# Editing a nanobody against Sigma-A

Target, bacterial Sigma-A: MAQQINLALKSLTPREEKVIRLRFGLDDGRPRTLEEVGRDFGVTRERVRQIEAKAIRKLHSRKCLSLLNGLIE

Starting nanobody, numbered sequentially: QVQLQESGGGLVQPGGSLRLSCTASESILSLLTIGWYRQISGKERELVARIIPVLGLTDYSDSVKGRFTITRDNTKNTVYLQMNSLKRGDTAVYYCNARIDVRGRVVDIWGQGTQVTVSS

Modelled complex:
Amino acid sequence: MAQQINLALKSLTPREEKVIRLRFGLDDGRPRTLEEVGRDFGVTRERVRQIEAKAIRKLHSRKCLSLLNGLIE
Amino acid sequence: QVQLQESGGGLVQPGGSLRLSCTASESILSLLTIGWYRQISGKERELVARIIPVLGLTDYSDSVKGRFTITRDNTKNTVYLQMNSLKRGDTAVYYCNARIDVRGRVVDIWGQGTQVTVSS
């Protein structure tokens, strides 16, 4: 699991990766609201939403779509 | 609004197997999480298994690891819970749950529940 997470997130910038980990609770199992994540980064909730959307778009366009589809079965 | 339709529960002997299905009214890729909780009589709902669809990651409670498997079919907007080596302690109402982001808030959506009874 940890190796799969690290591999899936490699194409993201460090900021994008941190946003994804916090929003989905990858490290502690507790998803955060956009506002909570924004406070951590000193940015608005809307900016966090934009970062998350960009990160998700990258994950969907990565060549590792087979990794995501194959590993979750 | 997302709706969840469950099926597949029933009565089974200890050691037996069942497969639960949950179909979402929208693409499961638009959900933060989707999975299964259960409510054992006299207890609060507890996590059984869930998927983070965007990431393809799964999470299981310790009590079901190695016995239950959650899978998905994105073309049918459906998740499955394969329950093997069932025990009497698995008897519960099983609920499909999705978490969605609505205007920056995390909201839970629940299915109607399906009874699983493990009895000799």

Nothing here is measured in a lab: every structure and outcome is a computational prediction.

## D101E

Problem: Does D101E reduce predicted binding to the target?

Solution: No, it increases it, and this variant becomes the current lead. In the binder's CDR3, D101 forms a salt bridge with target R23. In a shifted pose, E101 keeps that bridge, adds another to target R45, packs against T33 and hydrogen-bonds to the L34 backbone. Glutamate's extra reach probably makes this possible.

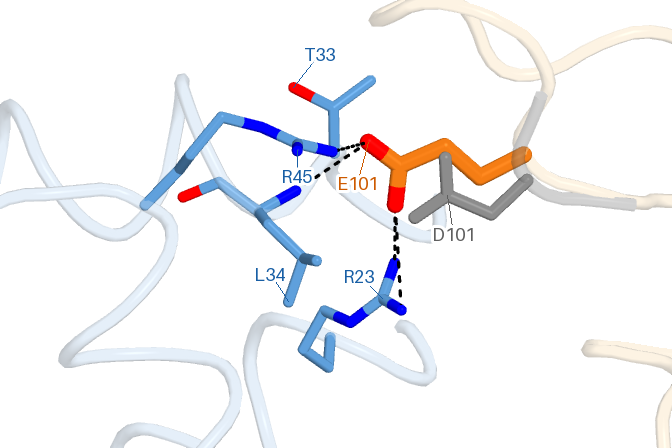
D101E near target R23, T33, L34 and R45, with the old binder overlaid on the new pose (old side chain gray, new orange, target blue). In every panel, a dashed line is a polar contact in that particular model; the text counts only contacts that most of the models share.

## L32E

Problem: Does L32E tighten or loosen the modelled complex?

Solution: It loosens it greatly. L32, in the binder's CDR1, rests against target F24, while the variant has no reliable pose. A charged side chain likely suits this aromatic surface poorly.

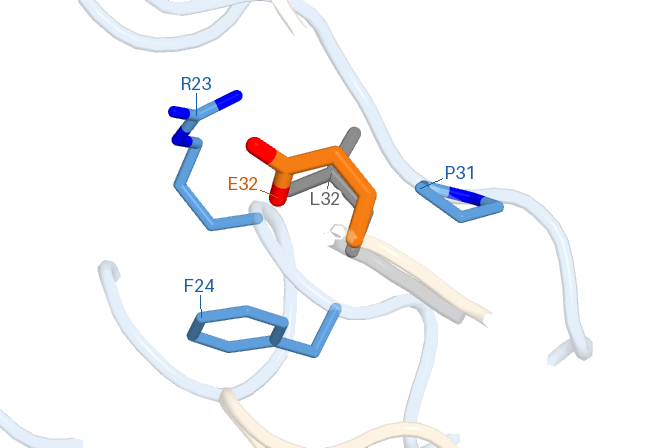
L32E overlaid on the earlier pose, near target R23, F24 and P31.

## L32F and I52T

Problem: Do L32F and I52T make this a weaker predicted binder?

Solution: Yes, much weaker. Binder L32 and I52 (CDR2) both touch target F24. One grows bulkier, the other smaller and more polar, and no dependable pose remains. This variant cannot separate their effects.

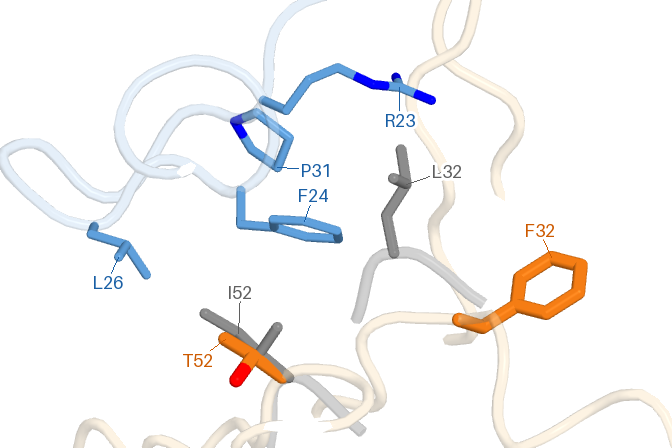
L32F and I52T overlaid on the earlier pose, near target F24 and L26.

## L55Q

Problem: Would you expect L55Q to help the binder engage the target?

Solution: No, it is predicted to hinder engagement severely. L55, in the binder's CDR2, nestles against target I20, F24 and L26. The variant finds no convincing placement, perhaps because a polar amide fits this hydrophobic patch badly.

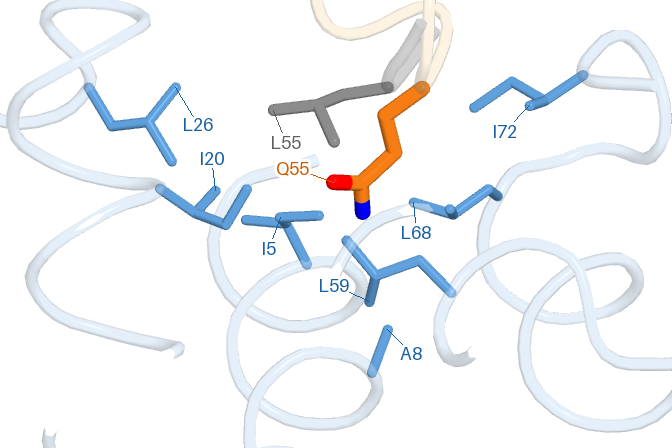
L55Q overlaid on the earlier pose, near target I20, L26 and L59.

## L32D and G56K

Problem: How does the L32D, G56K variant bind compared with the current lead?

Solution: Far more weakly, by prediction, with no reliable pose. Aspartate puts a charge beside target F24, as L32E does. Binder G56 has no stable contact, but its replacement may also contribute.

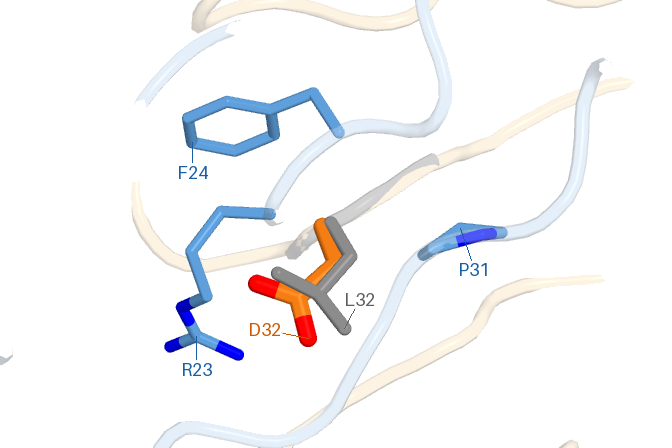
L32D overlaid on the earlier pose, near target R23, F24 and P31.

## P53I and E101S

Problem: Which direction does predicted binding move with P53I and E101S?

Solution: Sharply downward, leaving the pose uncertain. Serine lacks the charge and reach that link binder E101 to target R23 and R45. Binder P53 makes no lasting contact but may shape CDR2, so either edit could be responsible.

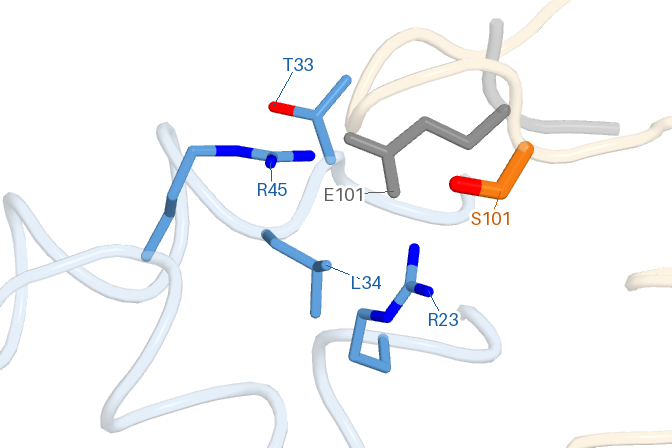
E101S overlaid on the earlier pose, near target R23, T33, L34 and R45.

## R99S

Problem: Does R99S reduce predicted binding?

Solution: Yes, it reduces it. R99, in the binder's CDR3, grazes target G29 and P31. S99 holds no contact and the pose changes, suggesting that the long arginine helps position the binder against this target loop.

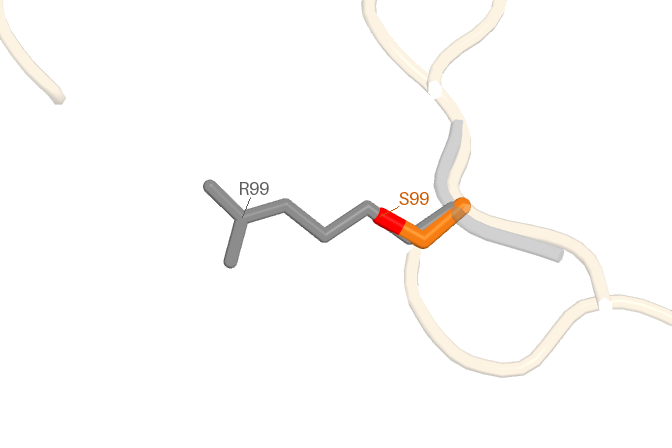
R99S with the old binder overlaid on the new pose, and no target residue close enough to draw.

## L32F

Problem: Does L32F alone tighten or loosen the modelled complex?

Solution: It loosens it greatly. Binder L32's contact with target F24 gives way to an uncertain pose, even with I52 intact. Phenylalanine is hydrophobic too, so size and shape apparently matter here as well.

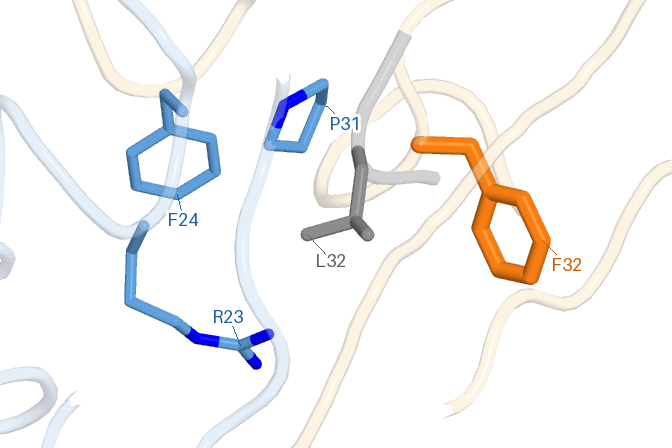
L32F overlaid on the earlier pose, near target R23, F24 and P31.

## S30R and E101S

Problem: Do S30R and E101S make this a weaker predicted binder?

Solution: Yes, much weaker, with no trustworthy pose. Binder S30, in CDR1, has no regular contact, whereas E101 pairs with target R23 and R45. Two setbacks now share E101S, which implicates it without isolating it.

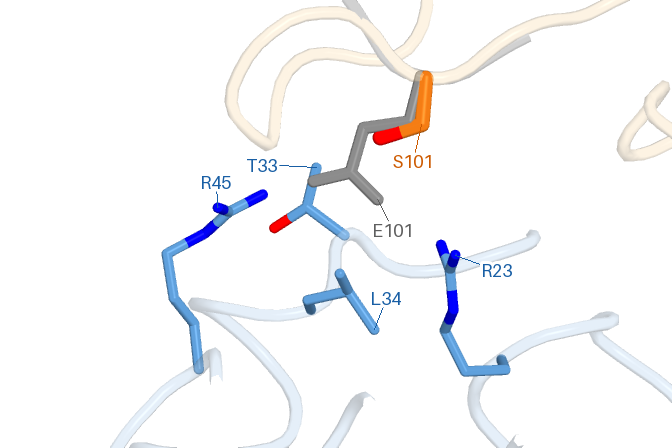
E101S overlaid on the earlier pose, near target R23, T33, L34 and R45.

## T58S and D108E

Problem: Would you expect T58S and D108E to help engagement?

Solution: Yes, they are predicted to help, and both join the current lead. Neither binder position 58 (CDR2) nor 108 (CDR3) touches the target consistently, before or after. The contacts do not explain the gain, and neither edit can be credited alone.

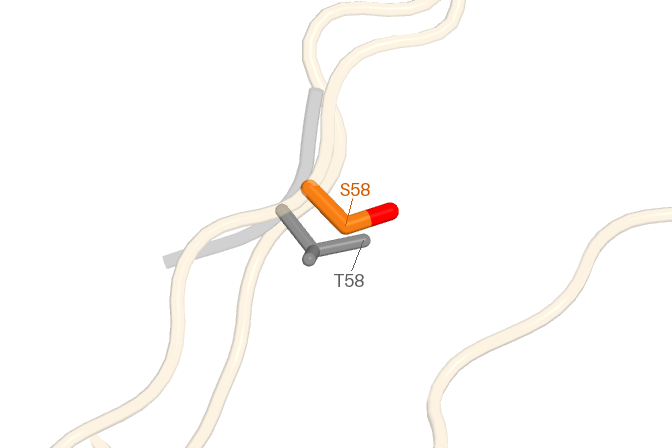
T58S, with no target residue close enough to draw.

## L55A

Problem: How does the L55A variant bind compared with the current lead?

Solution: It is predicted to bind far more weakly and has no dependable pose. Alanine removes most of the binder side chain that meets target I20, F24 and L26, and this lead seems to rely on that packing.

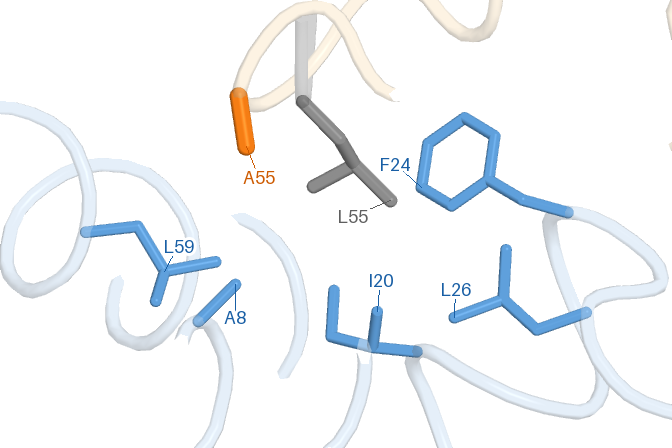
L55A overlaid on the earlier pose, near target I20, F24 and L26.

## L55H and E101M

Problem: Which direction does predicted binding move with L55H and E101M?

Solution: Steeply downward, with no convincing pose. Histidine brings a polar ring to target I20, F24 and L26. Methionine cannot form the salt bridge that binder E101 makes with target R23. Either change could be costly.

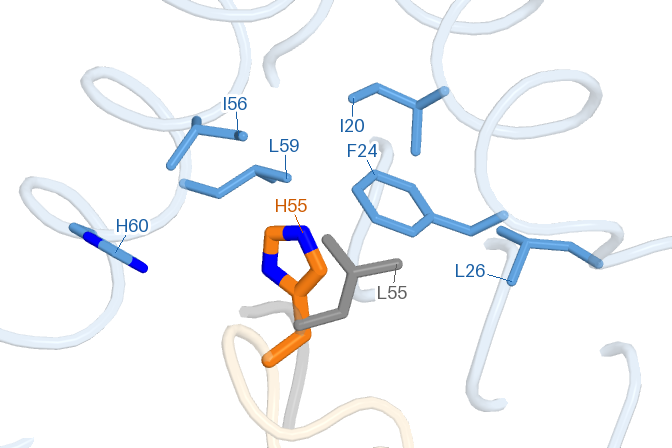
L55H overlaid on the earlier pose, near target I20, F24 and L26.

## L55H

Problem: Does L55H alone reduce predicted binding?

Solution: Yes, drastically. Even with binder E101 kept, no reliable pose emerges. Like glutamine, histidine is probably a poor substitute for leucine against target I20, F24 and L26.

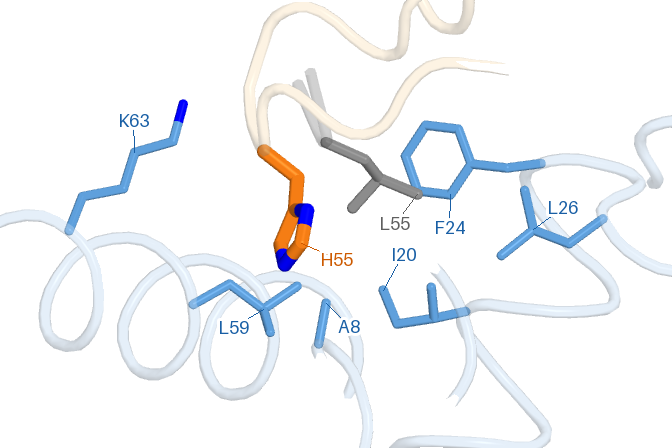
L55H near target I20, F24 and L26.

## I34V

Problem: Does I34V tighten or loosen the modelled complex?

Solution: It tightens it, and the edit enters the current lead. Neither isoleucine nor valine at this binder CDR1 position holds a target contact. Meanwhile, binder L55 loses its packing against target I20 and L26. The contacts leave the gain unexplained, though a smaller side chain might let the loops settle differently.

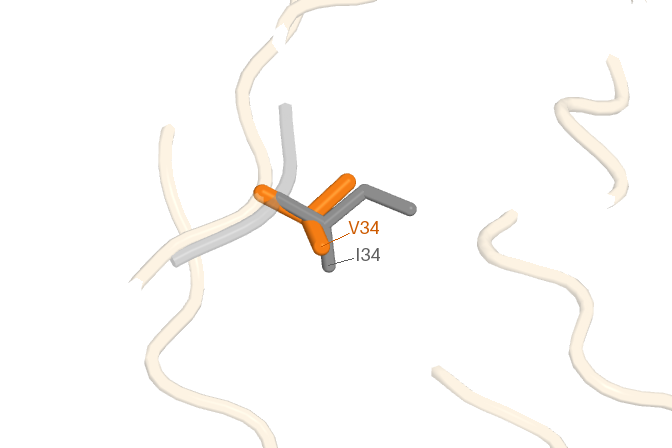
I34V, with no target residue close enough to draw.

## I52N

Problem: Does I52N make this a weaker predicted binder?

Solution: Yes, far weaker, and the pose becomes uncertain. Binder I52 lies against target F24 and L26, and polar asparagine likely cannot replace that hydrophobic packing.

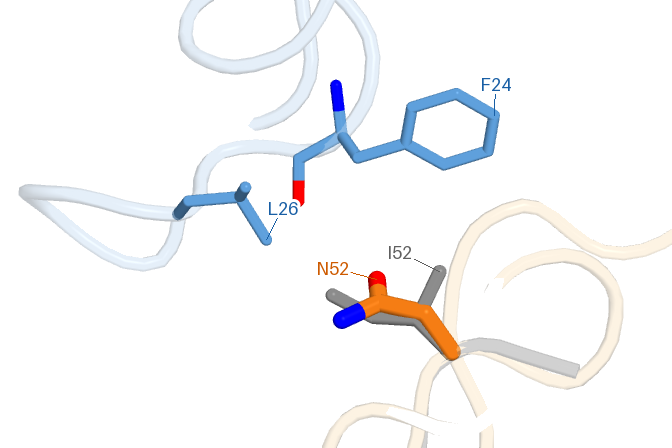
I52N near target F24 and L26.

## R50K and L55A

Problem: Would you expect R50K and L55A to help engagement?

Solution: Yes, they are predicted to help, and both are kept. In the binder's CDR2, K50 brushes target G29 just as R50 does. L55 packs against target F24 and makes a backbone hydrogen bond to K63, whereas A55 only skims target I56, L59 and H60.

L55A alone is very costly in the earlier lead. Since I34V, however, leucine has fewer packing partners and may be easier to give up. R50K could also be responsible, as no variant separates these possibilities.

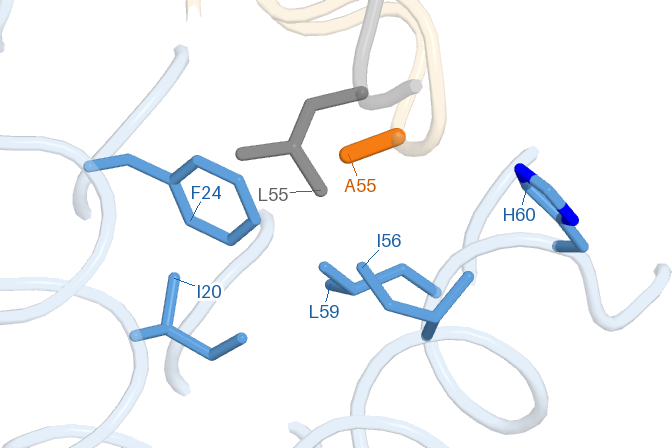
L55A near target F24, I56, L59 and H60.

## The final design

The best design overall carries I34V, R50K, L55A, T58S, D101E and D108E. Its predicted binding is far better than the starting nanobody's, although confidence in its interface is moderate.

Final sequence: QVQLQESGGGLVQPGGSLRLSCTASESILSLLTVGWYRQISGKERELVAKIIPVAGLSDYSDSVKGRFTITRDNTKNTVYLQMNSLKRGDTAVYYCNARIEVRGRVVEIWGQGTQVTVSS

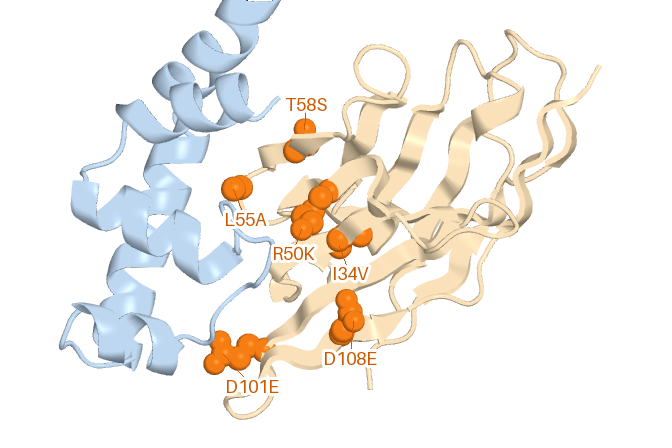
The final complex, with the target pale blue, the binder pale orange and side chains that differ from the start as orange spheres.

## What Sigma-A wants from a binder

The predictions favor medium-sized aliphatic side chains around the target's helical F24. Binder L32 covers F24 and P31, I52 covers F24 and L26, and V54, never edited, covers F24 and I56. Avoid acidic residues or phenylalanine at binder position 32, and polar replacements at 52.

They also favor a long acidic side chain at binder position 101, where glutamate pairs with target R23, packs against T33 and hydrogen-bonds to the L34 backbone. Arginine suits binder position 99, which in the final design meets target P31 and the G29 backbone. Further contacts go untested: binder D59, Y60 and K65 with target M1, and V106 with target R32.

Binder position 55 depends on context. While leucine packs against target I20, F24 and L26, glutamine, histidine and alanine all fare badly, and alanine is favored only in the design that also carries I34V and R50K. Conservative edits outside the direct contacts can improve the prediction too, so a substitution is worth revisiting once its surroundings change.